Designing a small binder for alkaline shock protein 23

The site on alkaline shock protein 23 from Anaerococcus poses a problem of mixed chemistry. Acidic and basic side chains lie among amides, loop backbone and a few hydrophobic groups, and a binder has to suit them all at once. The starting design is a minibinder of 76 residues. All structures and binding effects described here are computed, and none is measured.

Target sequence: MTESYNNENFAGEVSEYVVSDKVLAKITKKVVDNVDGVLDLQGGFFDNLTSSFSSDEQSTSGISINQADKDSVVEAGIILEYGKRAEEVFRNLDKAIKNEVKNLTGINVKAVKVNIVDILTKEEFNKKQRQEEAKEKEM

Starting binder: SSDSDLSEEEIEDLRFDARMLLKWTRKALINDKLDEAEELIREGLEIVAKNPKAFAKYREEFEEYAEIVAERRAAQ

Here is the predicted structure of the unmutated complex.
């Protein structure tokens, strides 16, 4: 009879792990930063980021994770490099995000949704970055 | 009138440019864009040449990337 209690405790234990939205967003951020034709995520250094008020991690800005109903959906707002083909950049993002999330976490991302919110040359992007860093030094 | 003709402001602007060139060089190499990486490295070394003493660490980084490009081209 005591074995039934041990069996219940033994049968009720499952070794498992759970991956938070924050972790998936951080993995996605690192992938997105390396994809050719993506200059940055929306809200990385864009105007609505003020360091004083919502000074949480910029690494998750522009990424939305939905893991409801056993479906993992990744949404990302990006700045496209002028001269790159949006369809090709999207295909590369879709593939890279799905592969890296699977490799690191075992999670199969159901869909990657990309919102191209701006298009800049590298020169225009560098100028904006220089201006943003100058503002931070004044504060 | 010698190697230190650049102002502190000019050096700071060039330092920002070198840092961005390193960023884009690394990204080009990750994506196997060797021609793009080589062009970016050349631009970076032109900055280094303006004040080699002030940019010695940047020279080392650009030269390391140049070695990677050369190795990948030889392995092609």
């Amino acid at each position: 009879m005591t074995e039934s209690y041990n069996n219940e405790n033994f049968a009720g234990e499952v070794s498992e792990y759970v991956v938070s939205d924050k972790v998936l967003a951080k993995i996605t951020k690192k992938v997105v930063d390396n994809v050719d034709g993506v200059l940055d995520l929306q809200g990385g250094f864009f105007d609505n980021l003020t360091s004083s008020f919502s000074s949480d991690e910029q690494s998750t800005s522009g990424i939305s994770i939905n893991q409801a109903d056993k479906d993992s959906v990744v949404e990302a707002g990006i700045i496209l490099e002028y001269g790159k083909r949006a369809e090709e950049v999207f295909r590369n993002l879709d593939k890279a995000i799905k592969n890296e999330v699977k490799n690191l976490t075992g999670i199969n991302v159901k869909a990657v949704k990309v919102n191209i919110v701006d298009i800049l040359t590298k020169e225009e992007f560098n100028k904006k970055q220089r201006q943003e860093e100058a503002k931070e030094k004044e504060m | 009138s010698s190697d230190s003709d650049l102002s502190e402001e000019e050096i700071e602007d060039l330092r920002f440019d070198a840092r961005m060139l390193l960023k884009w060089t690394r990204k080009a190499l990750i994506n196997d864009k060797l021609d793009e990486a080589e062009e970016l490295i050349r631009e970076g070394l032109e900055i280094v040449a303006k004040n080699p003493k002030a940019f010695a660490k940047y020279r080392e980084e650009f030269e390391e990337y140049a070695e990677i490009v050369a190795e990948r081209r030889a392995a092609q």

Each variant is made from the running best and compared with it. Replacements are always in the binder.

Problem: What does Ile30His do in the first helix?

Solution: It is predicted to be neutral. Histidine lies against target Asn34 as isoleucine does, although binder Arg26 loses its hydrogen bond to that residue. The starting design remains the running best.

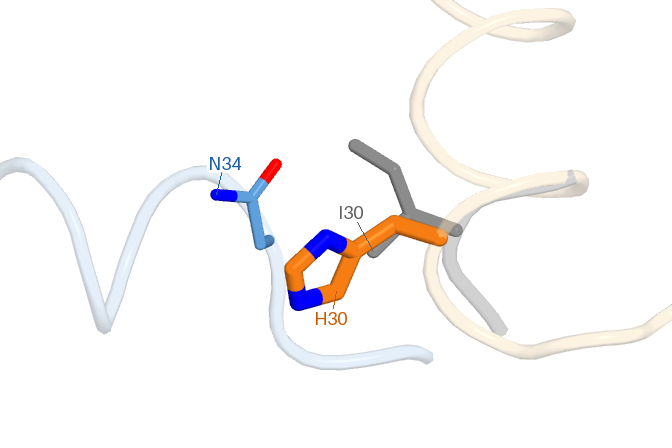
Ile30His beside target Asn34, with the old side chain gray, the new one orange and target residues blue. Throughout, dashed lines are the polar contacts of just the one model drawn; only those that persist from model to model count as bonds in the text.

Problem: How does Lys27Asp, in the same helix, fare?

Solution: It ranks far worse, and Lys27 stays. The lysine hydrogen-bonds to the backbone of target Asp33, Val35 and Val38, while the variant cannot be placed reliably on the target. Backbone carbonyls welcome a positive hydrogen-bond donor, which a short, negative aspartate probably cannot replace.

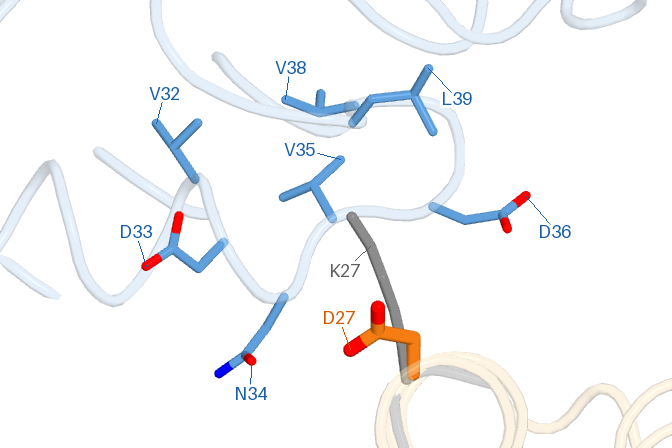
Lys27Asp overlaid on the earlier pose, near target Asp33, Val35 and Val38.

Problem: What follows from Phe16Val with Trp24Phe, both in the first helix?

Solution: The pair ranks better and becomes the running best. Val16 keeps contact with target Gln129, Arg130 and Glu133 but leaves Asn126. Phe24 still rests against target Leu39, Lys122 and Phe125, without tryptophan's hydrogen bond to Asn126. Binder Leu40 now reaches target Lys122. Smaller side chains may let the binder settle more comfortably, though neither replacement can be credited alone.

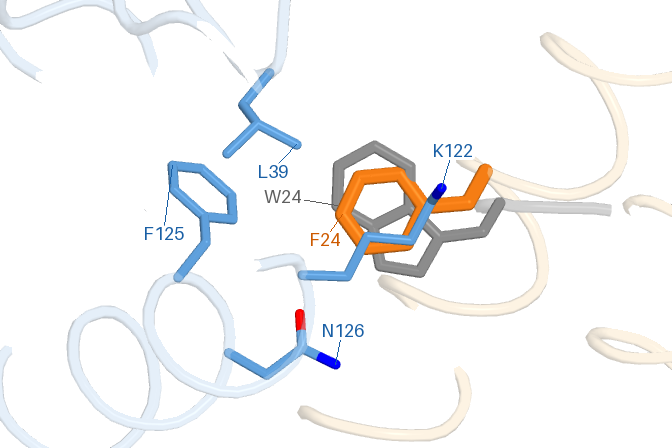
Trp24Phe among target Leu39, Lys122, Phe125 and Asn126.

Problem: What happens when Lys27Arg joins Glu36Arg in the second helix?

Solution: Binding is predicted to weaken greatly, and both are dropped. No dependable pose emerges. Arginine may fit the target's backbone less well than Lys27, and Arg36 reverses a charge that forms salt bridges with target Lys84 and Lys122. Either could be responsible.

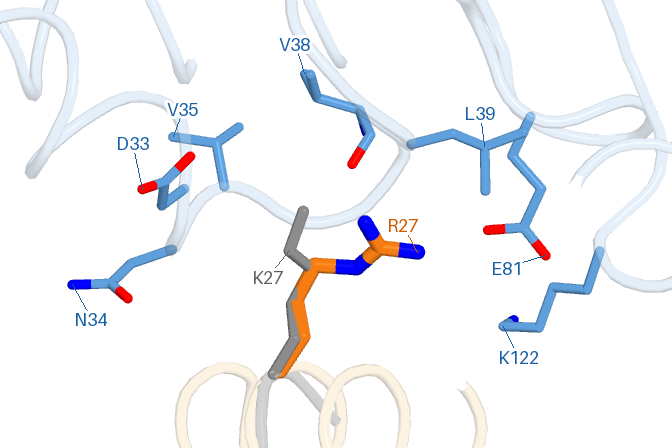
Lys27Arg overlaid on the earlier pose, near target Asp33, Val35 and Val38.

Problem: How does Glu12Asp, early in the first helix, compare?

Solution: It ranks about the same, so Glu12 stays. Both acids form a salt bridge with target Lys137, whose flexible side chain presumably accommodates either length.

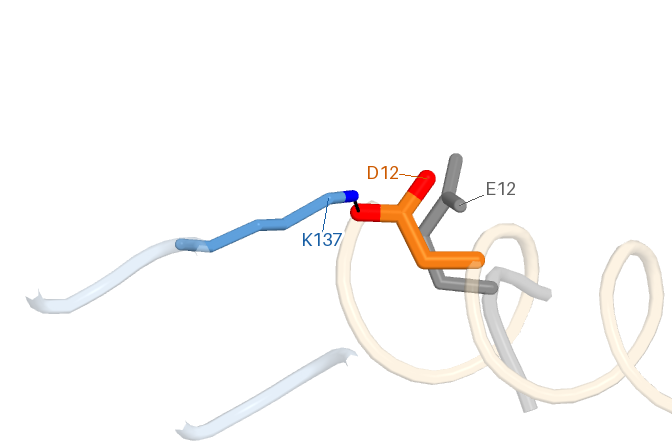
Glu12Asp beside target Lys137.

Problem: What comes of Asp13Glu with Phe24Tyr?

Solution: Together they are predicted to be neutral and are not kept. Glu13 touches target Arg130 as aspartate does. Tyr24 gains a hydrogen bond to target Asn126 but leaves Leu39 and Phe125, so polar gain may offset hydrophobic loss.

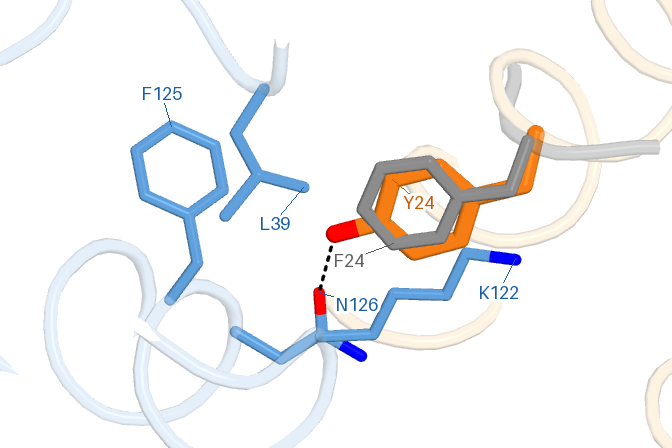
Phe24Tyr with target Leu39, Lys122, Phe125 and Asn126.

Problem: What does Ile30His do in the present running best?

Solution: Again the ranking is essentially unchanged, and Ile30 stays. Either side chain meets target Asn34, suggesting a tolerant position, even though binder Lys27 loses its hydrogen bond to the backbone of target Asp33.

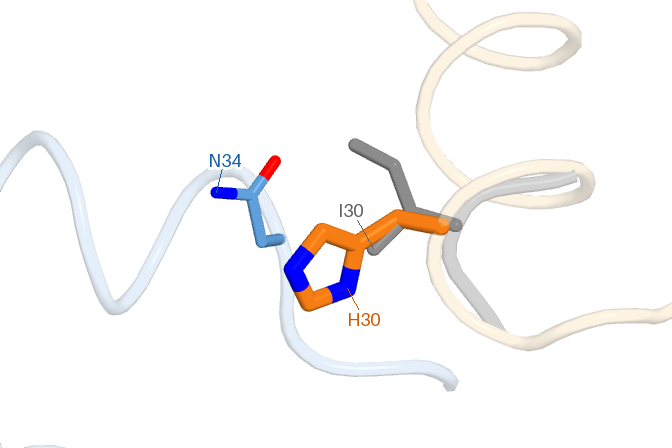
Ile30His next to target Asn34.

Problem: How do Met20Gln and Lys27Leu fare in the first helix?

Solution: They are predicted to be strongly deleterious and are discarded. The variant's position on the target is uncertain. Met20 normally contacts target Asn126 and Gln129, but the likelier cause is Leu27, whose hydrocarbon side chain cannot donate hydrogen bonds to the target's backbone.

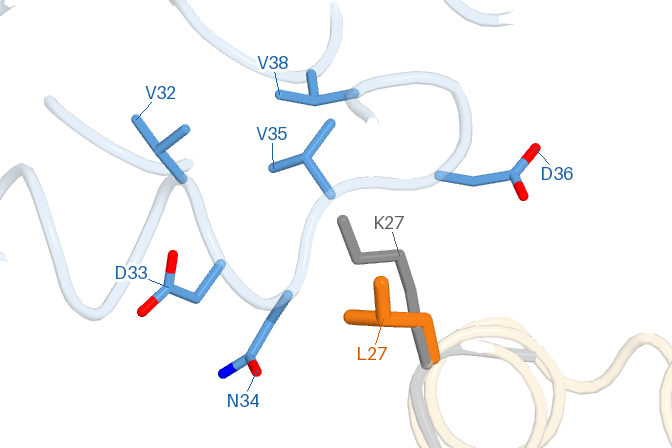
Lys27Leu overlaid on the earlier pose, near target Asp33, Val35 and Val38.

Problem: What is the effect of Asp17Asn with Phe24Tyr?

Solution: This variant ranks far worse and is set aside. At binder position 17, a salt bridge with target Arg130 becomes a hydrogen bond, while Tyr24 again trades target Leu39 and Phe125 for Asn126. Since tyrosine is tolerated alongside Glu13, the lost charge is the stronger suspect.

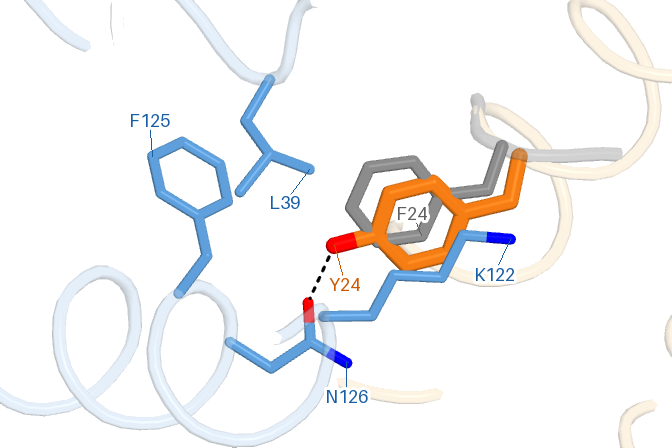
Phe24Tyr amid target Leu39, Lys122, Phe125 and Asn126.

Problem: What about Asp13Thr with Leu40Ala in the second helix?

Solution: The pair is predicted to weaken binding and is not kept. Thr13 still touches target Arg130 but carries no charge, and Ala40 seems too short to hold contact with target Lys122. Binder Phe24 also shifts from target Phe125 to Asn126. These effects cannot be separated.

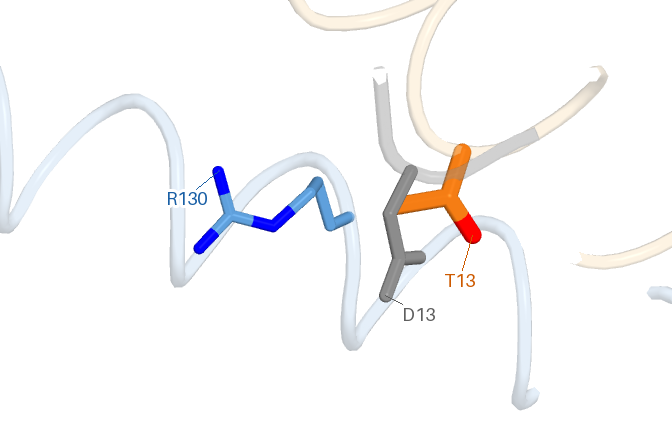
Asp13Thr beside target Arg130.

Problem: How does Phe24Trp with Glu36Tyr compare?

Solution: It ranks far worse, leaving the running best unchanged. Trp24 keeps target Leu39, Lys122 and Phe125 and also touches Asn126. Tyr36 merely leans on Lys122, giving up glutamate's salt bridges to it and to target Lys84. That loss plausibly matters, although the larger ring at position 24 may contribute.

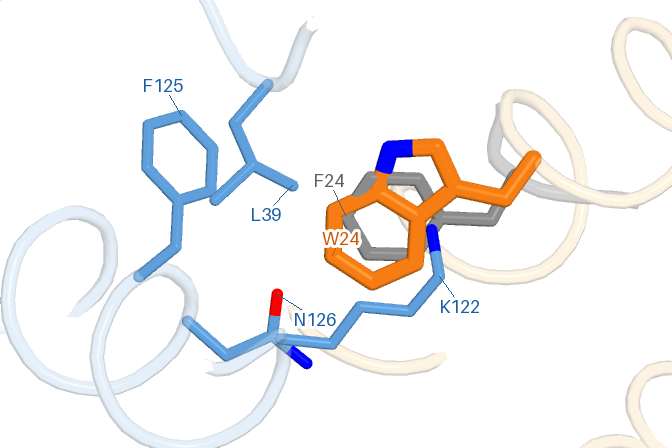
Phe24Trp with target Leu39, Lys122, Phe125 and Asn126.

Problem: What does Leu40Asp do in the second helix?

Solution: It is predicted to strengthen binding and gives the new running best. Leucine only lies against target Lys122, whereas aspartate forms a salt bridge with it. Pairing with the lysine's charge appears more valuable than covering its hydrocarbon stem.

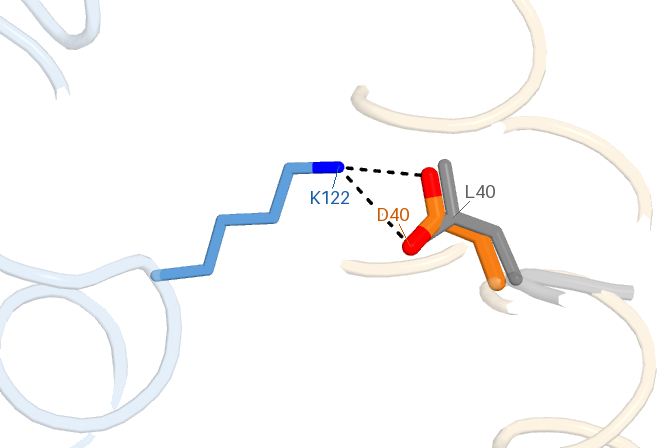
Leu40Asp beside target Lys122.

Problem: How does Asp40Met fare at that position?

Solution: It ranks worse, so Asp40 stays. Methionine touches target Lys122 without a salt bridge, consistent with a preference for negative charge here.

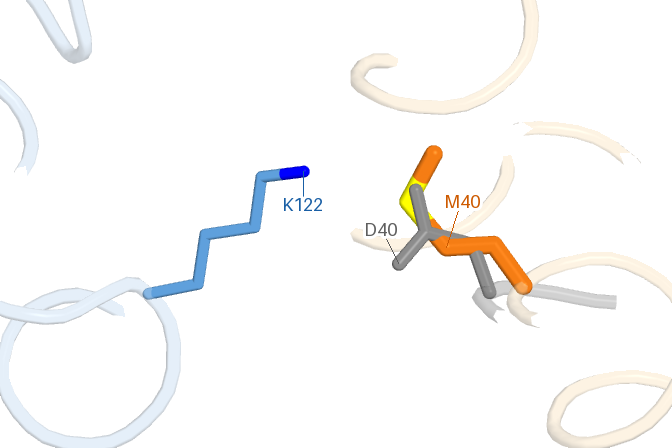
Asp40Met beside target Lys122.

Problem: What follows from Phe24Leu?

Solution: A large weakening of binding is predicted, and Phe24 is retained. Leucine keeps contact with target Lys122 but loses Leu39. An aromatic ring probably spans this patch better than a shorter, branched side chain.

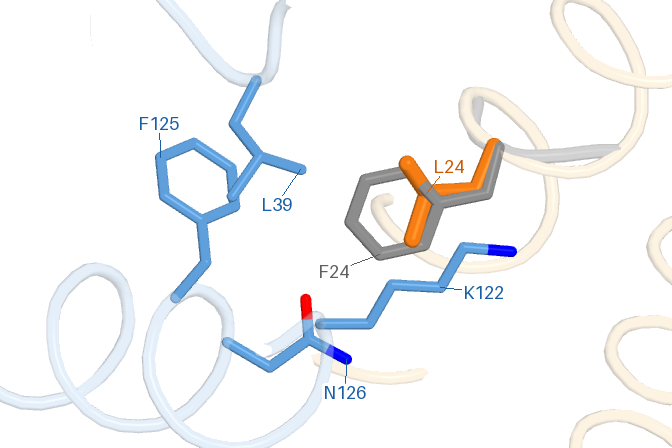
Phe24Leu among target Leu39, Lys122, Phe125 and Asn126.

Problem: What comes of Asp13Trp with Glu36Gly?

Solution: The combination is predicted to be strongly deleterious and is dropped. Trp13 still meets target Arg130, but Gly36 has no lasting contact, so its salt bridges with target Lys84 and Lys122 are gone. Glycine may also loosen the helix, and the bulky tryptophan could share the blame.

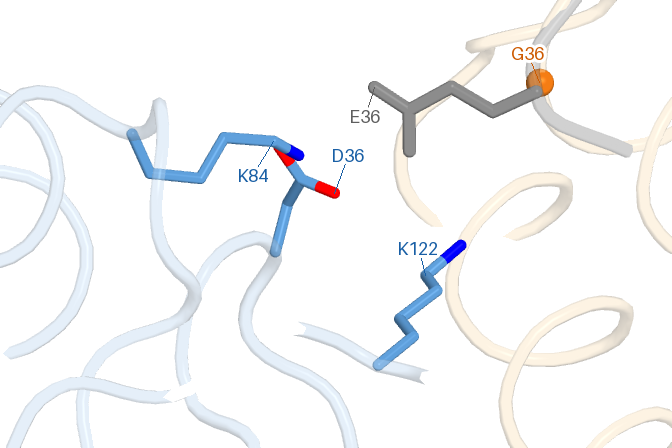
Glu36Gly near target Asp36, Lys84 and Lys122.

Problem: What happens with Arg19Met in the first helix and Lys33Arg in the following loop?

Solution: The variant ranks far worse and is not carried forward. Met19 loses arginine's salt bridge with target Glu133 and instead touches target Asn48, Leu49 and Thr50. Arg33 gains a salt bridge with target Asp36 but sits near the like charge of target Lys84. Both the lost pairing and the repulsion may count.

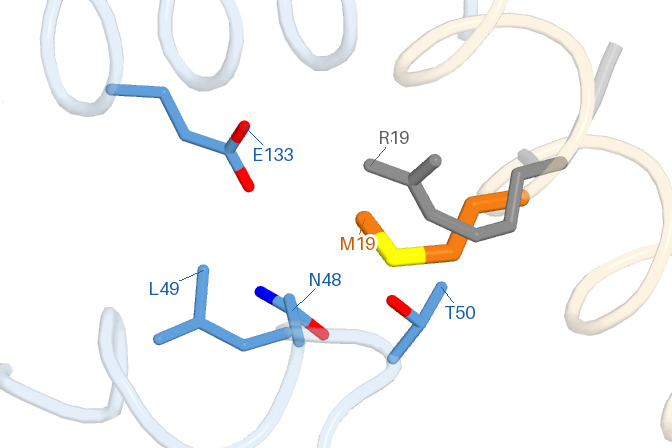
Arg19Met with target Asn48, Leu49, Thr50 and Glu133.

Problem: How do Asp13Tyr and Arg19Ser fare?

Solution: They are predicted to weaken binding greatly, and neither is kept. Tyr13 stays against target Arg130, while Ser19 makes no persistent contact. Losing the salt bridge to target Glu133 is common to this variant and the previous one, which implicates Arg19 without isolating it.

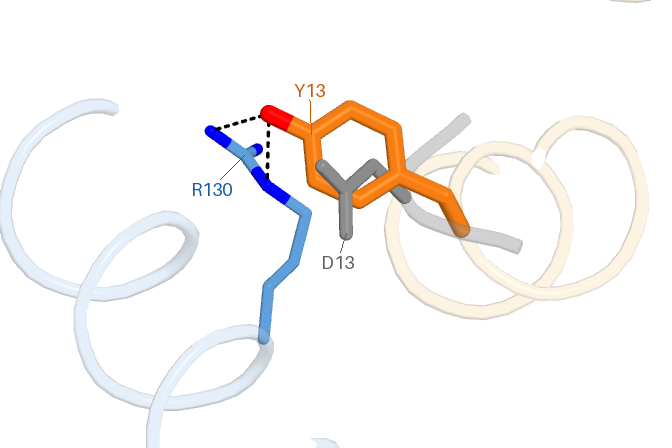
Asp13Tyr beside target Arg130.

Problem: What does Asp40Asn do?

Solution: It ranks far worse, and Asp40 remains. Asparagine is nearly the same size but uncharged, and it only grazes target Lys122. This close comparison points to charge as aspartate's main contribution.

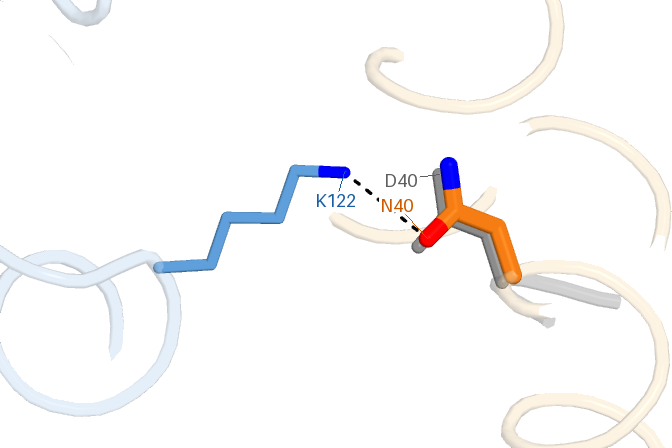
Asp40Asn beside target Lys122.

Problem: What is the effect of Met20Asn with Lys33Ile?

Solution: The pair is predicted to be beneficial and becomes the running best. Asn20 exchanges methionine's contacts with target Asn126 and Gln129 for a hydrogen bond to Asn126, which binder Asp17 now also touches. Ile33 lies against target Asp36, as lysine does, but brings no positive charge toward target Lys84. Either replacement, or both, may explain the gain.

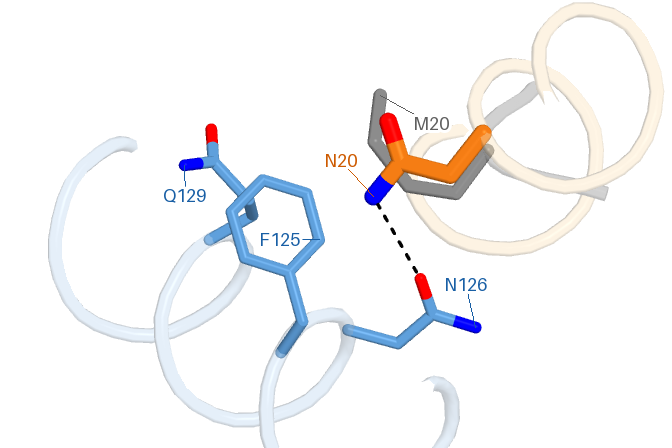
Met20Asn with target Phe125, Asn126 and Gln129.

This variant is the best overall. It carries Phe16Val, Met20Asn, Trp24Phe, Lys33Ile and Leu40Asp, ranks far better than the start, and has a confidently predicted interface.

Final binder: SSDSDLSEEEIEDLRVDARNLLKFTRKALINDILDEAEEDIREGLEIVAKNPKAFAKYREEFEEYAEIVAERRAAQ

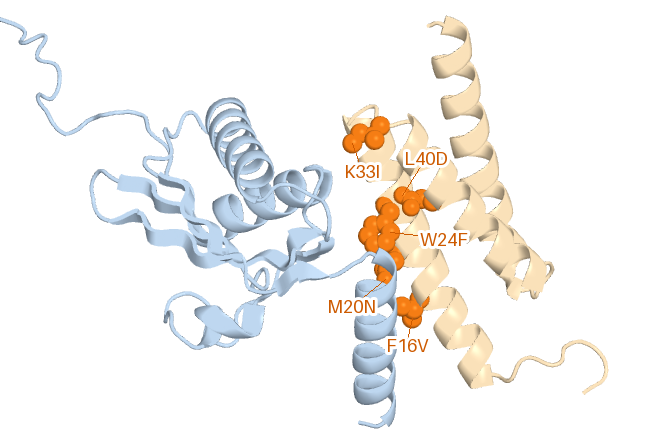
The final complex, with the target pale blue, the binder pale orange and side chains that differ from the start as orange spheres.

For this target, the predictions favor lysine at binder position 27 to hydrogen-bond with the backbone of target Asp33, Val35 and Val38, and an aromatic ring, preferably phenylalanine, at position 24 against target Leu39, Lys122 and Phe125. They also favor matched charges, most clearly binder Asp40 with target Lys122. Paired replacements suggest keeping binder Glu36 for target Lys84 and Lys122, binder Asp17 for target Arg130, and binder Arg19 for target Glu133.

Binder Val16, Asn20 and Ile33 are favored only as parts of pairs, while position 12 accepts either acid and position 30 accepts isoleucine or histidine. The predictions argue against replacing Lys27, putting leucine at position 24, or removing the charges at positions 17, 19, 36 and 40.